# Substitutions in a minibinder against an ACT domain-containing protein

The target, an ACT domain-containing protein: MAESRNMSQPPADDSRRIIVIVPNEAGALAQVTEALSEAKINIEAIDGRLAGELGVVSLSTSDDDAALLALLDSNLRAVTSDSIIFRLPDRPGALAGVARLFGDHQLNVRTIHIVHRLAGQAVVAVTTDDDNRARSLLDSDSLL

The starting 86-residue minibinder: SKELEELAEKLSELGFGINLFASIYRSPHKISEKIIEKIREIIRELEDIEEKISKYDSEELYEEAKDVLKKARELLKKLEEKRKKQ

The two are predicted to dock like this:
Amino acid sequence: MAESRNMSQPPADDSRRIIVIVPNEAGALAQVTEALSEAKINIEAIDGRLAGELGVVSLSTSDDDAALLALLDSNLRAVTSDSIIFRLPDRPGALAGVARLFGDHQLNVRTIHIVHRLAGQAVVAVTTDDDNRARSLLDSDSLL
Amino acid sequence: SKELEELAEKLSELGFGINLFASIYRSPHKISEKIIEKIREIIRELEDIEEKISKYDSEELYEEAKDVLKKARELLKKLEEKRKKQ
Repeated sequence: MAESRNMSQPPADDSRRIIVIVPNEAGALAQVTEALSEAKINIEAIDGRLAGELGVVSLSTSDDDAALLALLDSNLRAVTSDSIIFRLPDRPGALAGVARLFGDHQLNVRTIHIVHRLAGQAVVAVTTDDDNRARSLLDSDSLL
Repeated sequence: SKELEELAEKLSELGFGINLFASIYRSPHKISEKIIEKIREIIRELEDIEEKISKYDSEELYEEAKDVLKKARELLKKLEEKRKKQ
């Protein structure tokens, strides 16, 4: 039986959300849901929001590993909520500036990669040894 | 060099998959066998792409393919070890 999530329930051990970065255009949400439906994956929760030229789809599923594989095979750019997800101008030096900021505050970057490049923006996923402090250092308008 | 552009595009997509799995399946997350098998599939595709790129005059792309392949192999080794401990 699929378990519905509510606001008062604490997250389970695997309470992460899958985050899909899409263009802000008609059909983007449907593309995500169709990829999961074709793979026969049950979506337990889904919400979407717009961030300028980006659409941000947040979802949870009955089988997150299968969902991530289905999204990858459909060339959709997904990450999980375990990462700090933020955007930068897609210009030389922008990411180096963030790396320098983290280094100056003694934060160790564990993983970092570009999730998507859209509309002159680079969407970046990073994990650190202190993600809460890392989030506090980033411009709140850049956080997705 | 349309063929080289297609190889570069595929390399980029496979590299994204490797980076995704590296970011997601760090401790403490459990790893299913289906993720391990996907990484093995990606490695086989990367090996094929590296060979095809080696036949072009593009040192930069060839070195990128080698780096992605090295990263993928290191990731697989780490995740296989982690899964045995689950």

The target site combines a helix, where hydrophobic L68, L69 and L72 lie between acidic D65 and D73, with strands carrying A78, V79, R110, T111, H113 and V115. Target loops add polar R16, D63, N75, R77 and D82.

All structures and changes in binding here are computed, not measured. Each design is made from the parent sequence, meaning the best one so far.

## F16V, S23A, K34E and I35L

Q: In binder helix 1, F16 rests against target L72, R77, H113 and V115, while S23 grazes the site. In helix 2, K34 pairs with target D63, and I35 meets target D65 and L69. Do F16V, S23A, K34E and I35L make the binder stickier?

A: No, it is predicted to be far less sticky, with no reliable pose. Losing an aromatic ring and putting a negative charge near target D63 may both contribute.

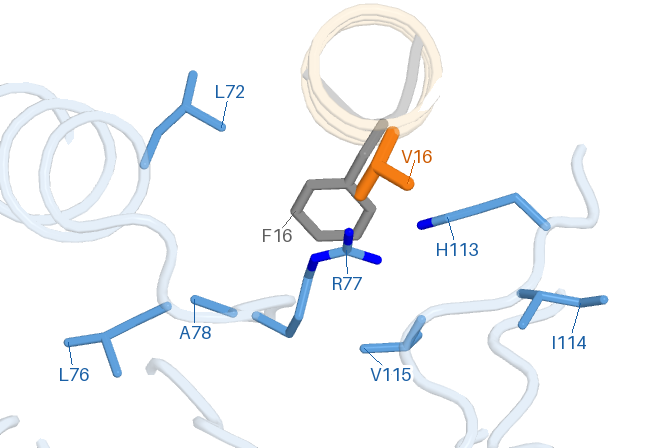
F16V overlaid on the parent pose near target L72, R77, H113 and V115, with the old side chain gray, the new one orange and target residues blue. Here and below, any dashes link polar atoms that lie close in one sampled model; only those that persist from model to model count as bonds in the text.

## E13K and F21Q

Q: Binder E13 forms a salt bridge with target R77, and binder F21 covers target L69 and L72. How does the design with E13K and F21Q fare against the parent sequence?

A: It fares far worse in prediction and cannot be placed confidently. Lysine probably repels the arginine, while polar glutamine may suit the leucines poorly.

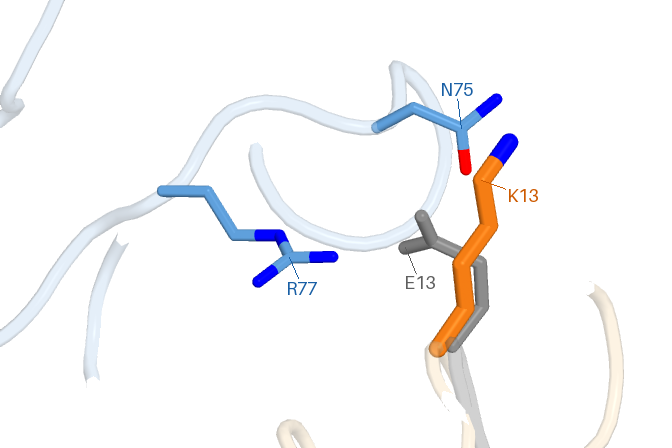
E13K overlaid on the parent pose beside target N75 and R77.

## N19H, A22N, S32D and K34R

Q: Binder N19 touches target H113, and binder A22 skims target T111. The binder's loop residue S32 hydrogen-bonds to target D65, and its K34 pairs with target D63. How does the design with N19H, A22N, S32D and K34R stack up?

A: Far behind the parent sequence in predicted binding. No dependable pose emerges; repulsion between the new aspartate and target D65 is one possible cause.

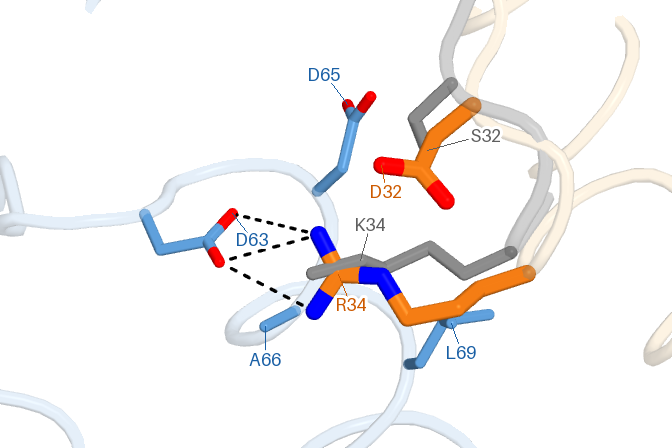
K34R and S32D with target D63, D65, A66 and L69.

## N19G and I42V

Q: Binder N19 leans on target H113, while I42 in binder helix 2 has no lasting target contact. Would the design with N19G and I42V bind less well than the parent sequence?

A: Yes, less well, as modelled. Glycine hardly reaches target H113, and binder L20 and F21 lose target V79 and L72, respectively. The hydrogen bond to target D82 passes from binder H29 to S27. Looser packing may explain this, but neither substitution is tested alone.

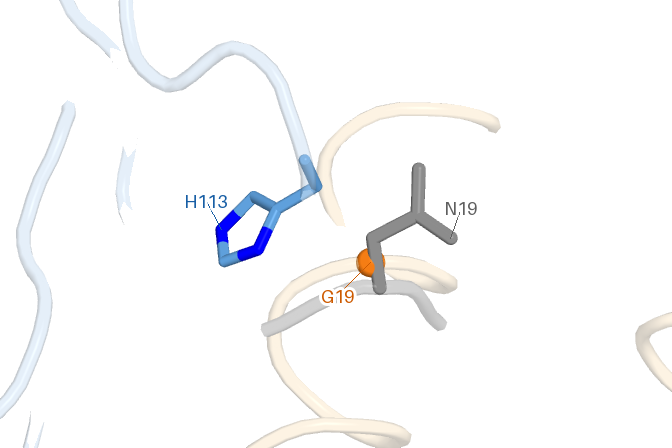
N19G beside target H113.

## E13N and I24M

Q: In binder helix 1, E13 pairs with target R77, and I24 sits against target L68 and T80. What do E13N and I24M do to the strength of the complex?

A: They are predicted to strengthen it, and both enter the parent sequence. Asparagine hydrogen-bonds to target N75 and R77, while methionine keeps only target L68. Binder R26 gains packing against target R110, though some contacts elsewhere lapse. A neutral amide spanning the target loop may outweigh the lost salt bridge, but the credit cannot be divided.

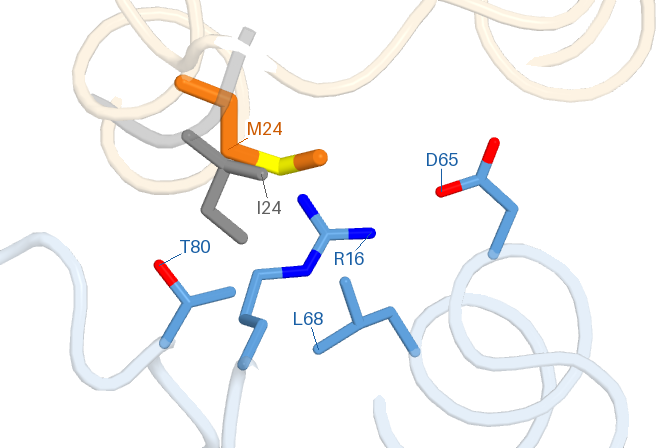
I24M among target R16, D65, L68 and T80.

## N13Q and L20A

Q: Binder N13 hydrogen-bonds to target N75 and R77, and binder L20 contacts target V79. Do N13Q and L20A make the binder stickier?

A: No, the prediction is much less sticky. Glutamine touches target N75 without those hydrogen bonds, and alanine only brushes target A78 and H113. The longer amide probably misaligns, while alanine gives up packing and offers no polar group in return.

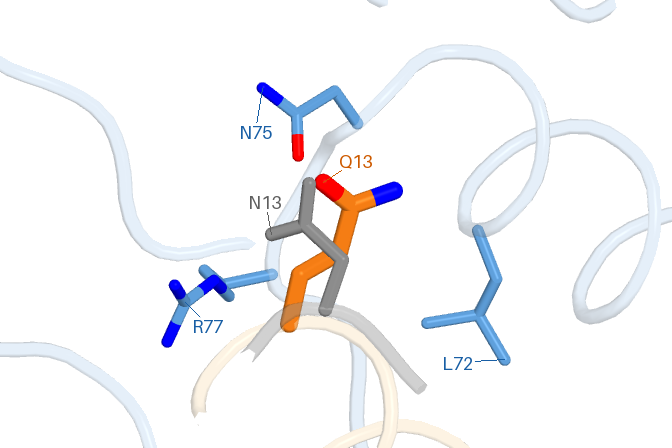
N13Q with target L72, N75 and R77.

## F16Y and S23L

Q: Binder F16 now lies against target R77, A78, H113 and V115, while binder S23 scarcely meets the strands. How does the design with F16Y and S23L fare?

A: It is computed to fare far worse than the parent sequence. Tyrosine hydrogen-bonds to the target A78 backbone but leaves target H113, and leucine packs against target T111 and H113. The added bulk may disturb the fit there, though the contacts do not clearly explain so large a loss.

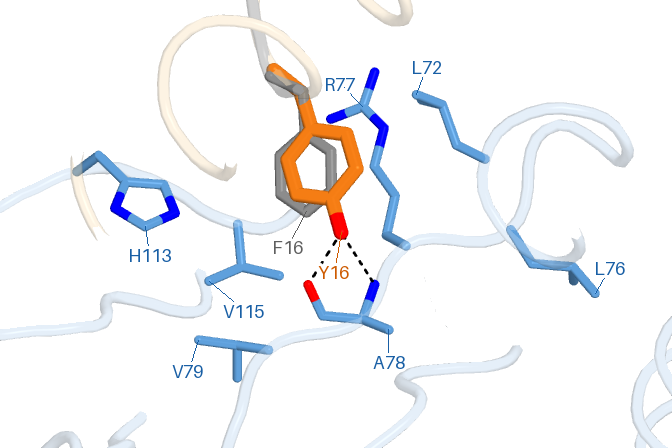
F16Y near target L72, R77, A78, H113 and V115.

## M24R, H29A, K34M and I35H

Q: Binder M24, H29 and K34 meet target L68, R16 and D63, respectively, and binder I35 meets target D65 and L69. How does the design with M24R, H29A, K34M and I35H stack up against the parent sequence?

A: Far behind it in modelled binding. The pose shifts, and the new arginine and alanine hardly touch the target. Methionine reaches target A66, and histidine lies against target D65, A66 and L69. Losing both the D63 salt bridge and packing on target L68 plausibly hurts.

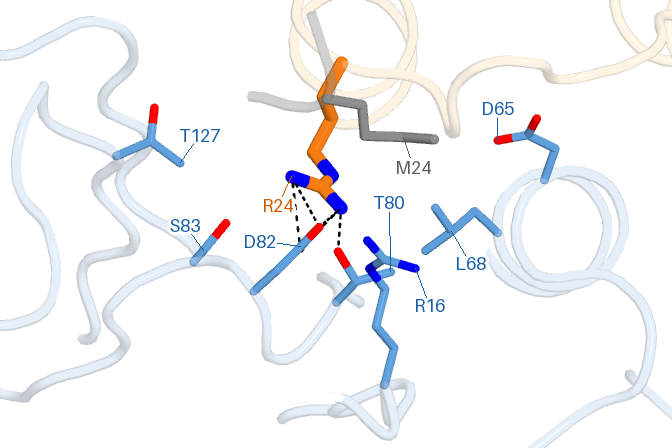
M24R near target R16, D65, L68, T80 and D82.

## N13T, G17W, I35V and I42W

Q: Binder N13 bonds to target N75 and R77, binder G17 and I42 graze target L72, and binder I35 contacts target D65 and L69. Would the design with N13T, G17W, I35V and I42W bind less well?

A: Yes, it is expected to bind far less well than the parent sequence, and its placement is uncertain. The bulky tryptophans may crowd target L72, especially where glycine leaves little room.

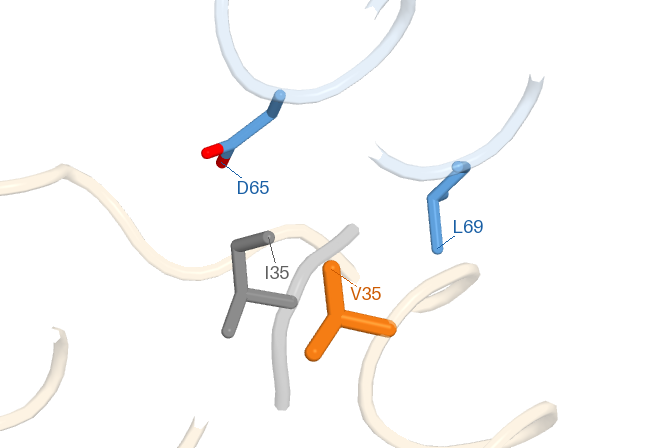
I35V beside target D65 and L69.

## F16L and H29F

Q: Binder F16 nestles among target R77, A78, H113 and V115, and the binder's loop residue H29 touches target R16. What do F16L and H29F do to the strength of the complex?

A: They greatly weaken it in prediction, leaving no trustworthy pose. Leucine, like valine earlier, may be a poor replacement for a flat ring, though the loop substitution could also matter.

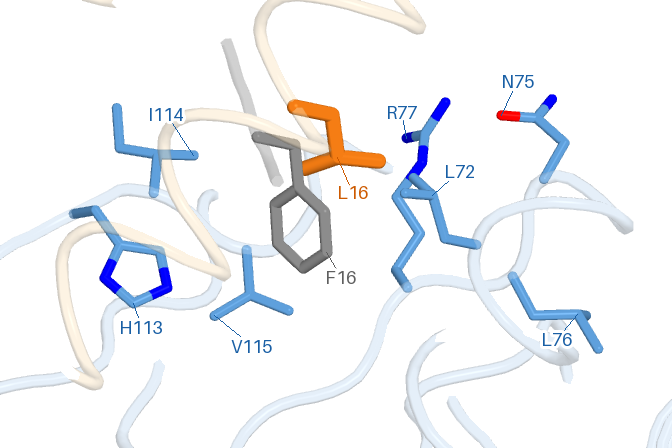
F16L among target L72, R77, H113 and V115.

## F16H, N19G, R26Y and S27K

Q: Binder F16 and N19 both contact target H113. Binder R26 lies against the similarly charged target R110, and binder S27 hydrogen-bonds to target D82. Do F16H, N19G, R26Y and S27K make the binder stickier?

A: Yes, it is predicted to be stickier, and all four join the parent sequence. Histidine retains packing on target R77, H113 and V115 while hydrogen-bonding to target H113 and the A78 backbone. Tyrosine rests on target R110 and T111, lysine forms a salt bridge with target D82, and binder E9 and S12 engage target R77.

A polar ring and relief of charge repulsion are likely contributors. N19G also appears in an earlier losing design, so it may simply be carried along.

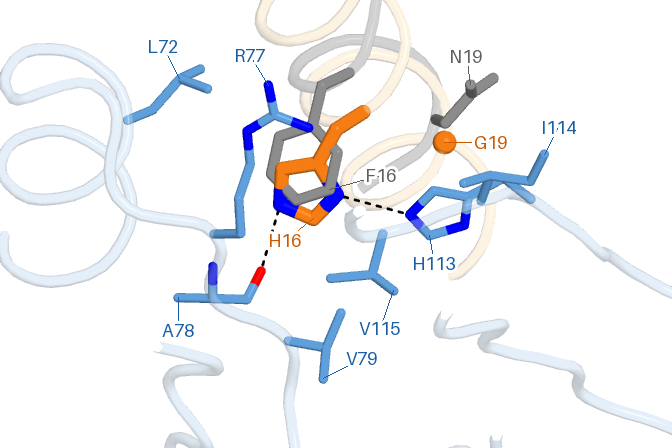
F16H and N19G with target R77, A78, H113 and V115.

## E9S, H16F, S23A and Y26R

Q: Along binder helix 1, E9 pairs with target R77, H16 bonds to target A78 and H113, S23 skims the site, and Y26 covers target R110 and T111. How does the design with E9S, H16F, S23A and Y26R fare?

A: It fares much worse than the parent sequence, as computed. Binder S9 loses the salt bridge, and phenylalanine packs without hydrogen bonds. Arginine bonds to target T127 and D131 but returns a positive charge beside target R110. The new contacts apparently fail to cover the losses.

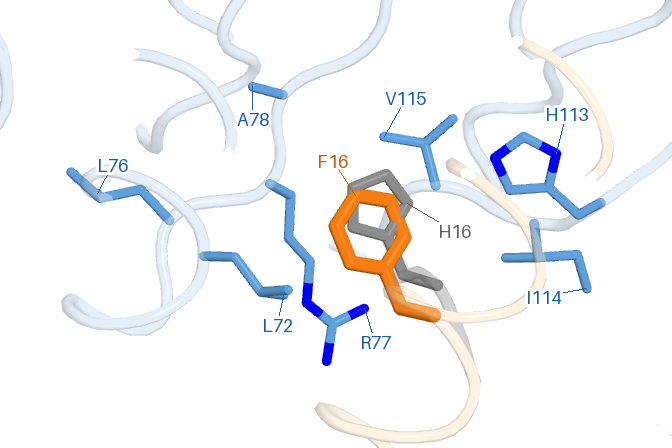
H16F near target L72, R77, A78, H113 and V115.

## A22K and K84R

Q: Binder A22 just reaches target T111, while K84 in binder helix 3 has no stable target contact. How does the design with A22K and K84R stack up?

A: Roughly level in predicted binding, so the parent sequence stays. Binder K22 packs against target T111, and the arginine remains unengaged. These positions seem peripheral enough to tolerate change.

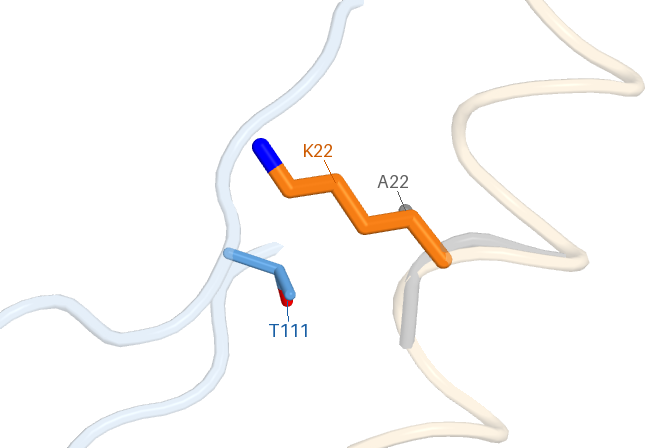
A22K beside target T111.

## L20K and Y26F

Q: Binder L20 sits against target L68 and V79, and binder Y26 against target R110 and T111. Would the design with L20K and Y26F bind less well than the parent sequence?

A: Yes, far less well by prediction, with no convincing pose. Burying lysine's charge among hydrophobic residues is the likelier cause, although removal of the tyrosine hydroxyl is not tested separately.

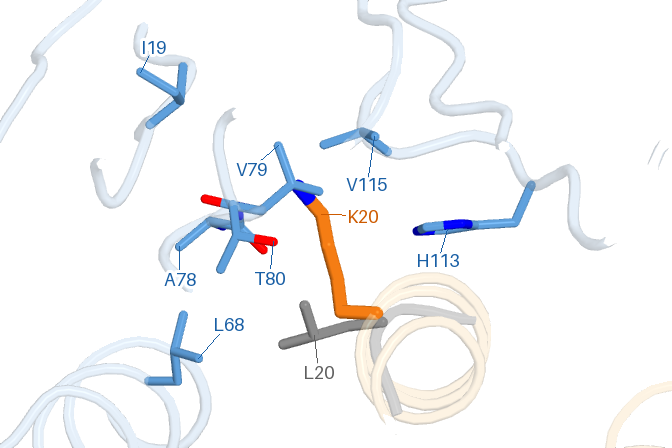
L20K overlaid on the parent pose near target L68, A78, V79 and H113.

## K27A and K30H

Q: In the binder loop, K27 pairs with target D82, and K30 lightly touches target D65. What do K27A and K30H do to the strength of the complex?

A: Nothing notable is predicted, and neither is kept. Alanine still touches target D82, histidine still grazes target D65, and binder M24 regains target L68. The salt bridges from binder K27 and E9 disappear, suggesting that they are dispensable here.

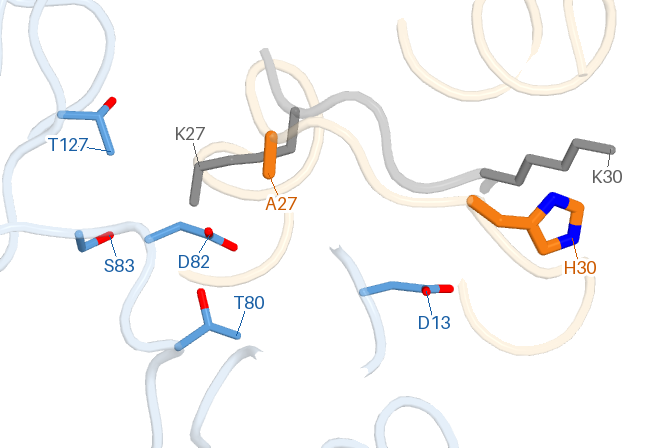
K27A and K30H with target T80, D82 and S83.

## H16R, L20N, K27L and K34R

Q: Binder H16 bonds to target A78 and H113, and binder L20 contacts target L68 and V79. Binder K27 and K34 pair with target D82 and D63, respectively. Do H16R, L20N, K27L and K34R make the binder stickier?

A: No, it is modelled as far less sticky, without a settled pose. A long, positive side chain at binder position 16 may fit badly beside target R77, though the other substitutions could contribute.

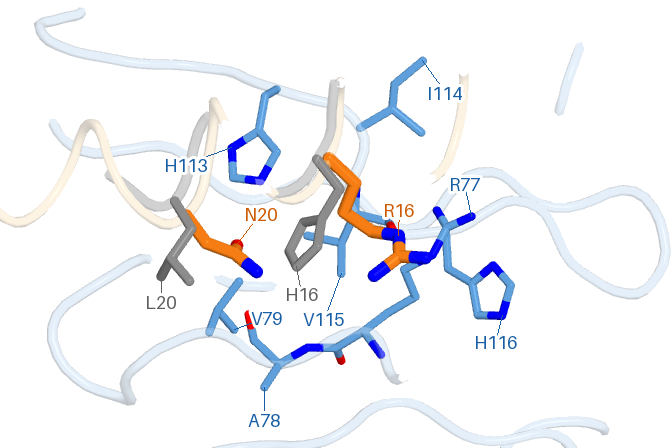
H16R and L20N overlaid on the parent pose near target R77, A78, V79 and H113.

## L20S and H29Q

Q: Binder L20 rests on target L68 and V79, while binder H29 now only brushes target R16. How does the design with L20S and H29Q fare?

A: About equally in prediction, so the parent sequence stands. Serine keeps target V79 and hydrogen-bonds to target H113 and the A78 backbone, while glutamine bonds to target R16. Binder H16 gives up packing and a side-chain hydrogen bond with target H113. The gains may roughly offset the losses.

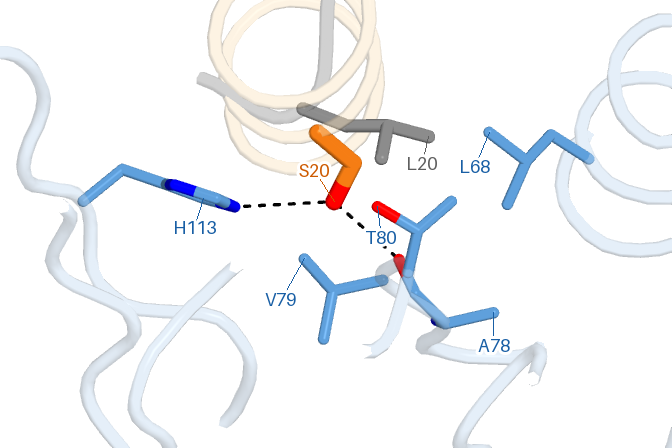
L20S among target L68, A78, V79, T80 and H113.

## A22I and K38E

Q: Binder A22 grazes target T111, while K38 in binder helix 2 lies on target L69 and pairs with target D73. How does the design with A22I and K38E stack up against the parent sequence?

A: Far behind it in computed binding. The binder adopts a different pose, with isoleucine on target L54 and glutamate bonding to target R87 and H116. Repulsion from target D73 may disfavor the original arrangement.

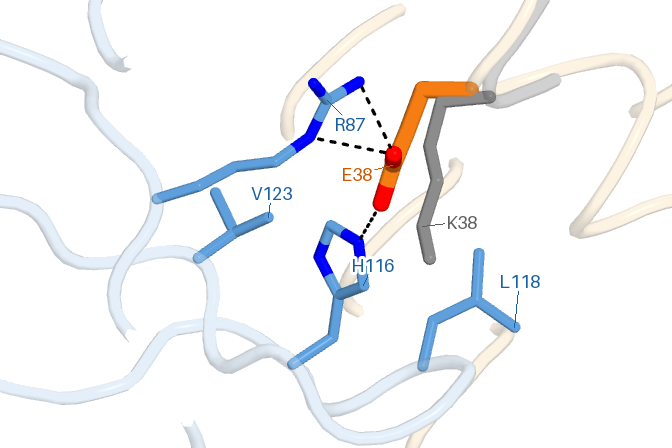
K38E near target R87 and H116, with the parent binder overlaid on the new pose.

## The resulting sequence and the target's preferences

The best design carries E13N, F16H, N19G, I24M, R26Y and S27K. It is predicted to bind far better than the start, with a confidently modelled interface.

Its sequence: SKELEELAEKLSNLGHGIGLFASMYYKPHKISEKIIEKIREIIRELEDIEEKISKYDSEELYEEAKDVLKKARELLKKLEEKRKKQ

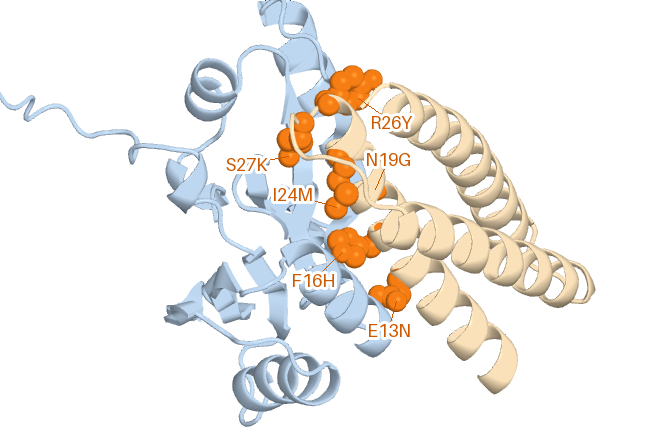
The final complex, with the target pale blue, the binder pale orange and side chains that differ from the start as orange spheres.

Because substitutions come in groups, preferences at single positions are inferences. Along binder helix 1, the predictions favor a short amide at 13 for target N75 and R77, histidine at 16 for target A78 and H113, and an uncharged aromatic at 26 beside target R110. Binder position 20 accepts leucine for packing or, alongside H29Q, serine for hydrogen bonding.

Against the target helix, the favored designs retain hydrophobic binder F21 and I35, with binder K34 and K38 facing target D63 and D73. Binder positions 27, 30 and 84 appear more forgiving.

The predictions argue against acidic residues at binder positions 32, 34 and 38, positive charges at 13, 16, 20 and 24, aliphatic replacements at 16, and bulky side chains at 17.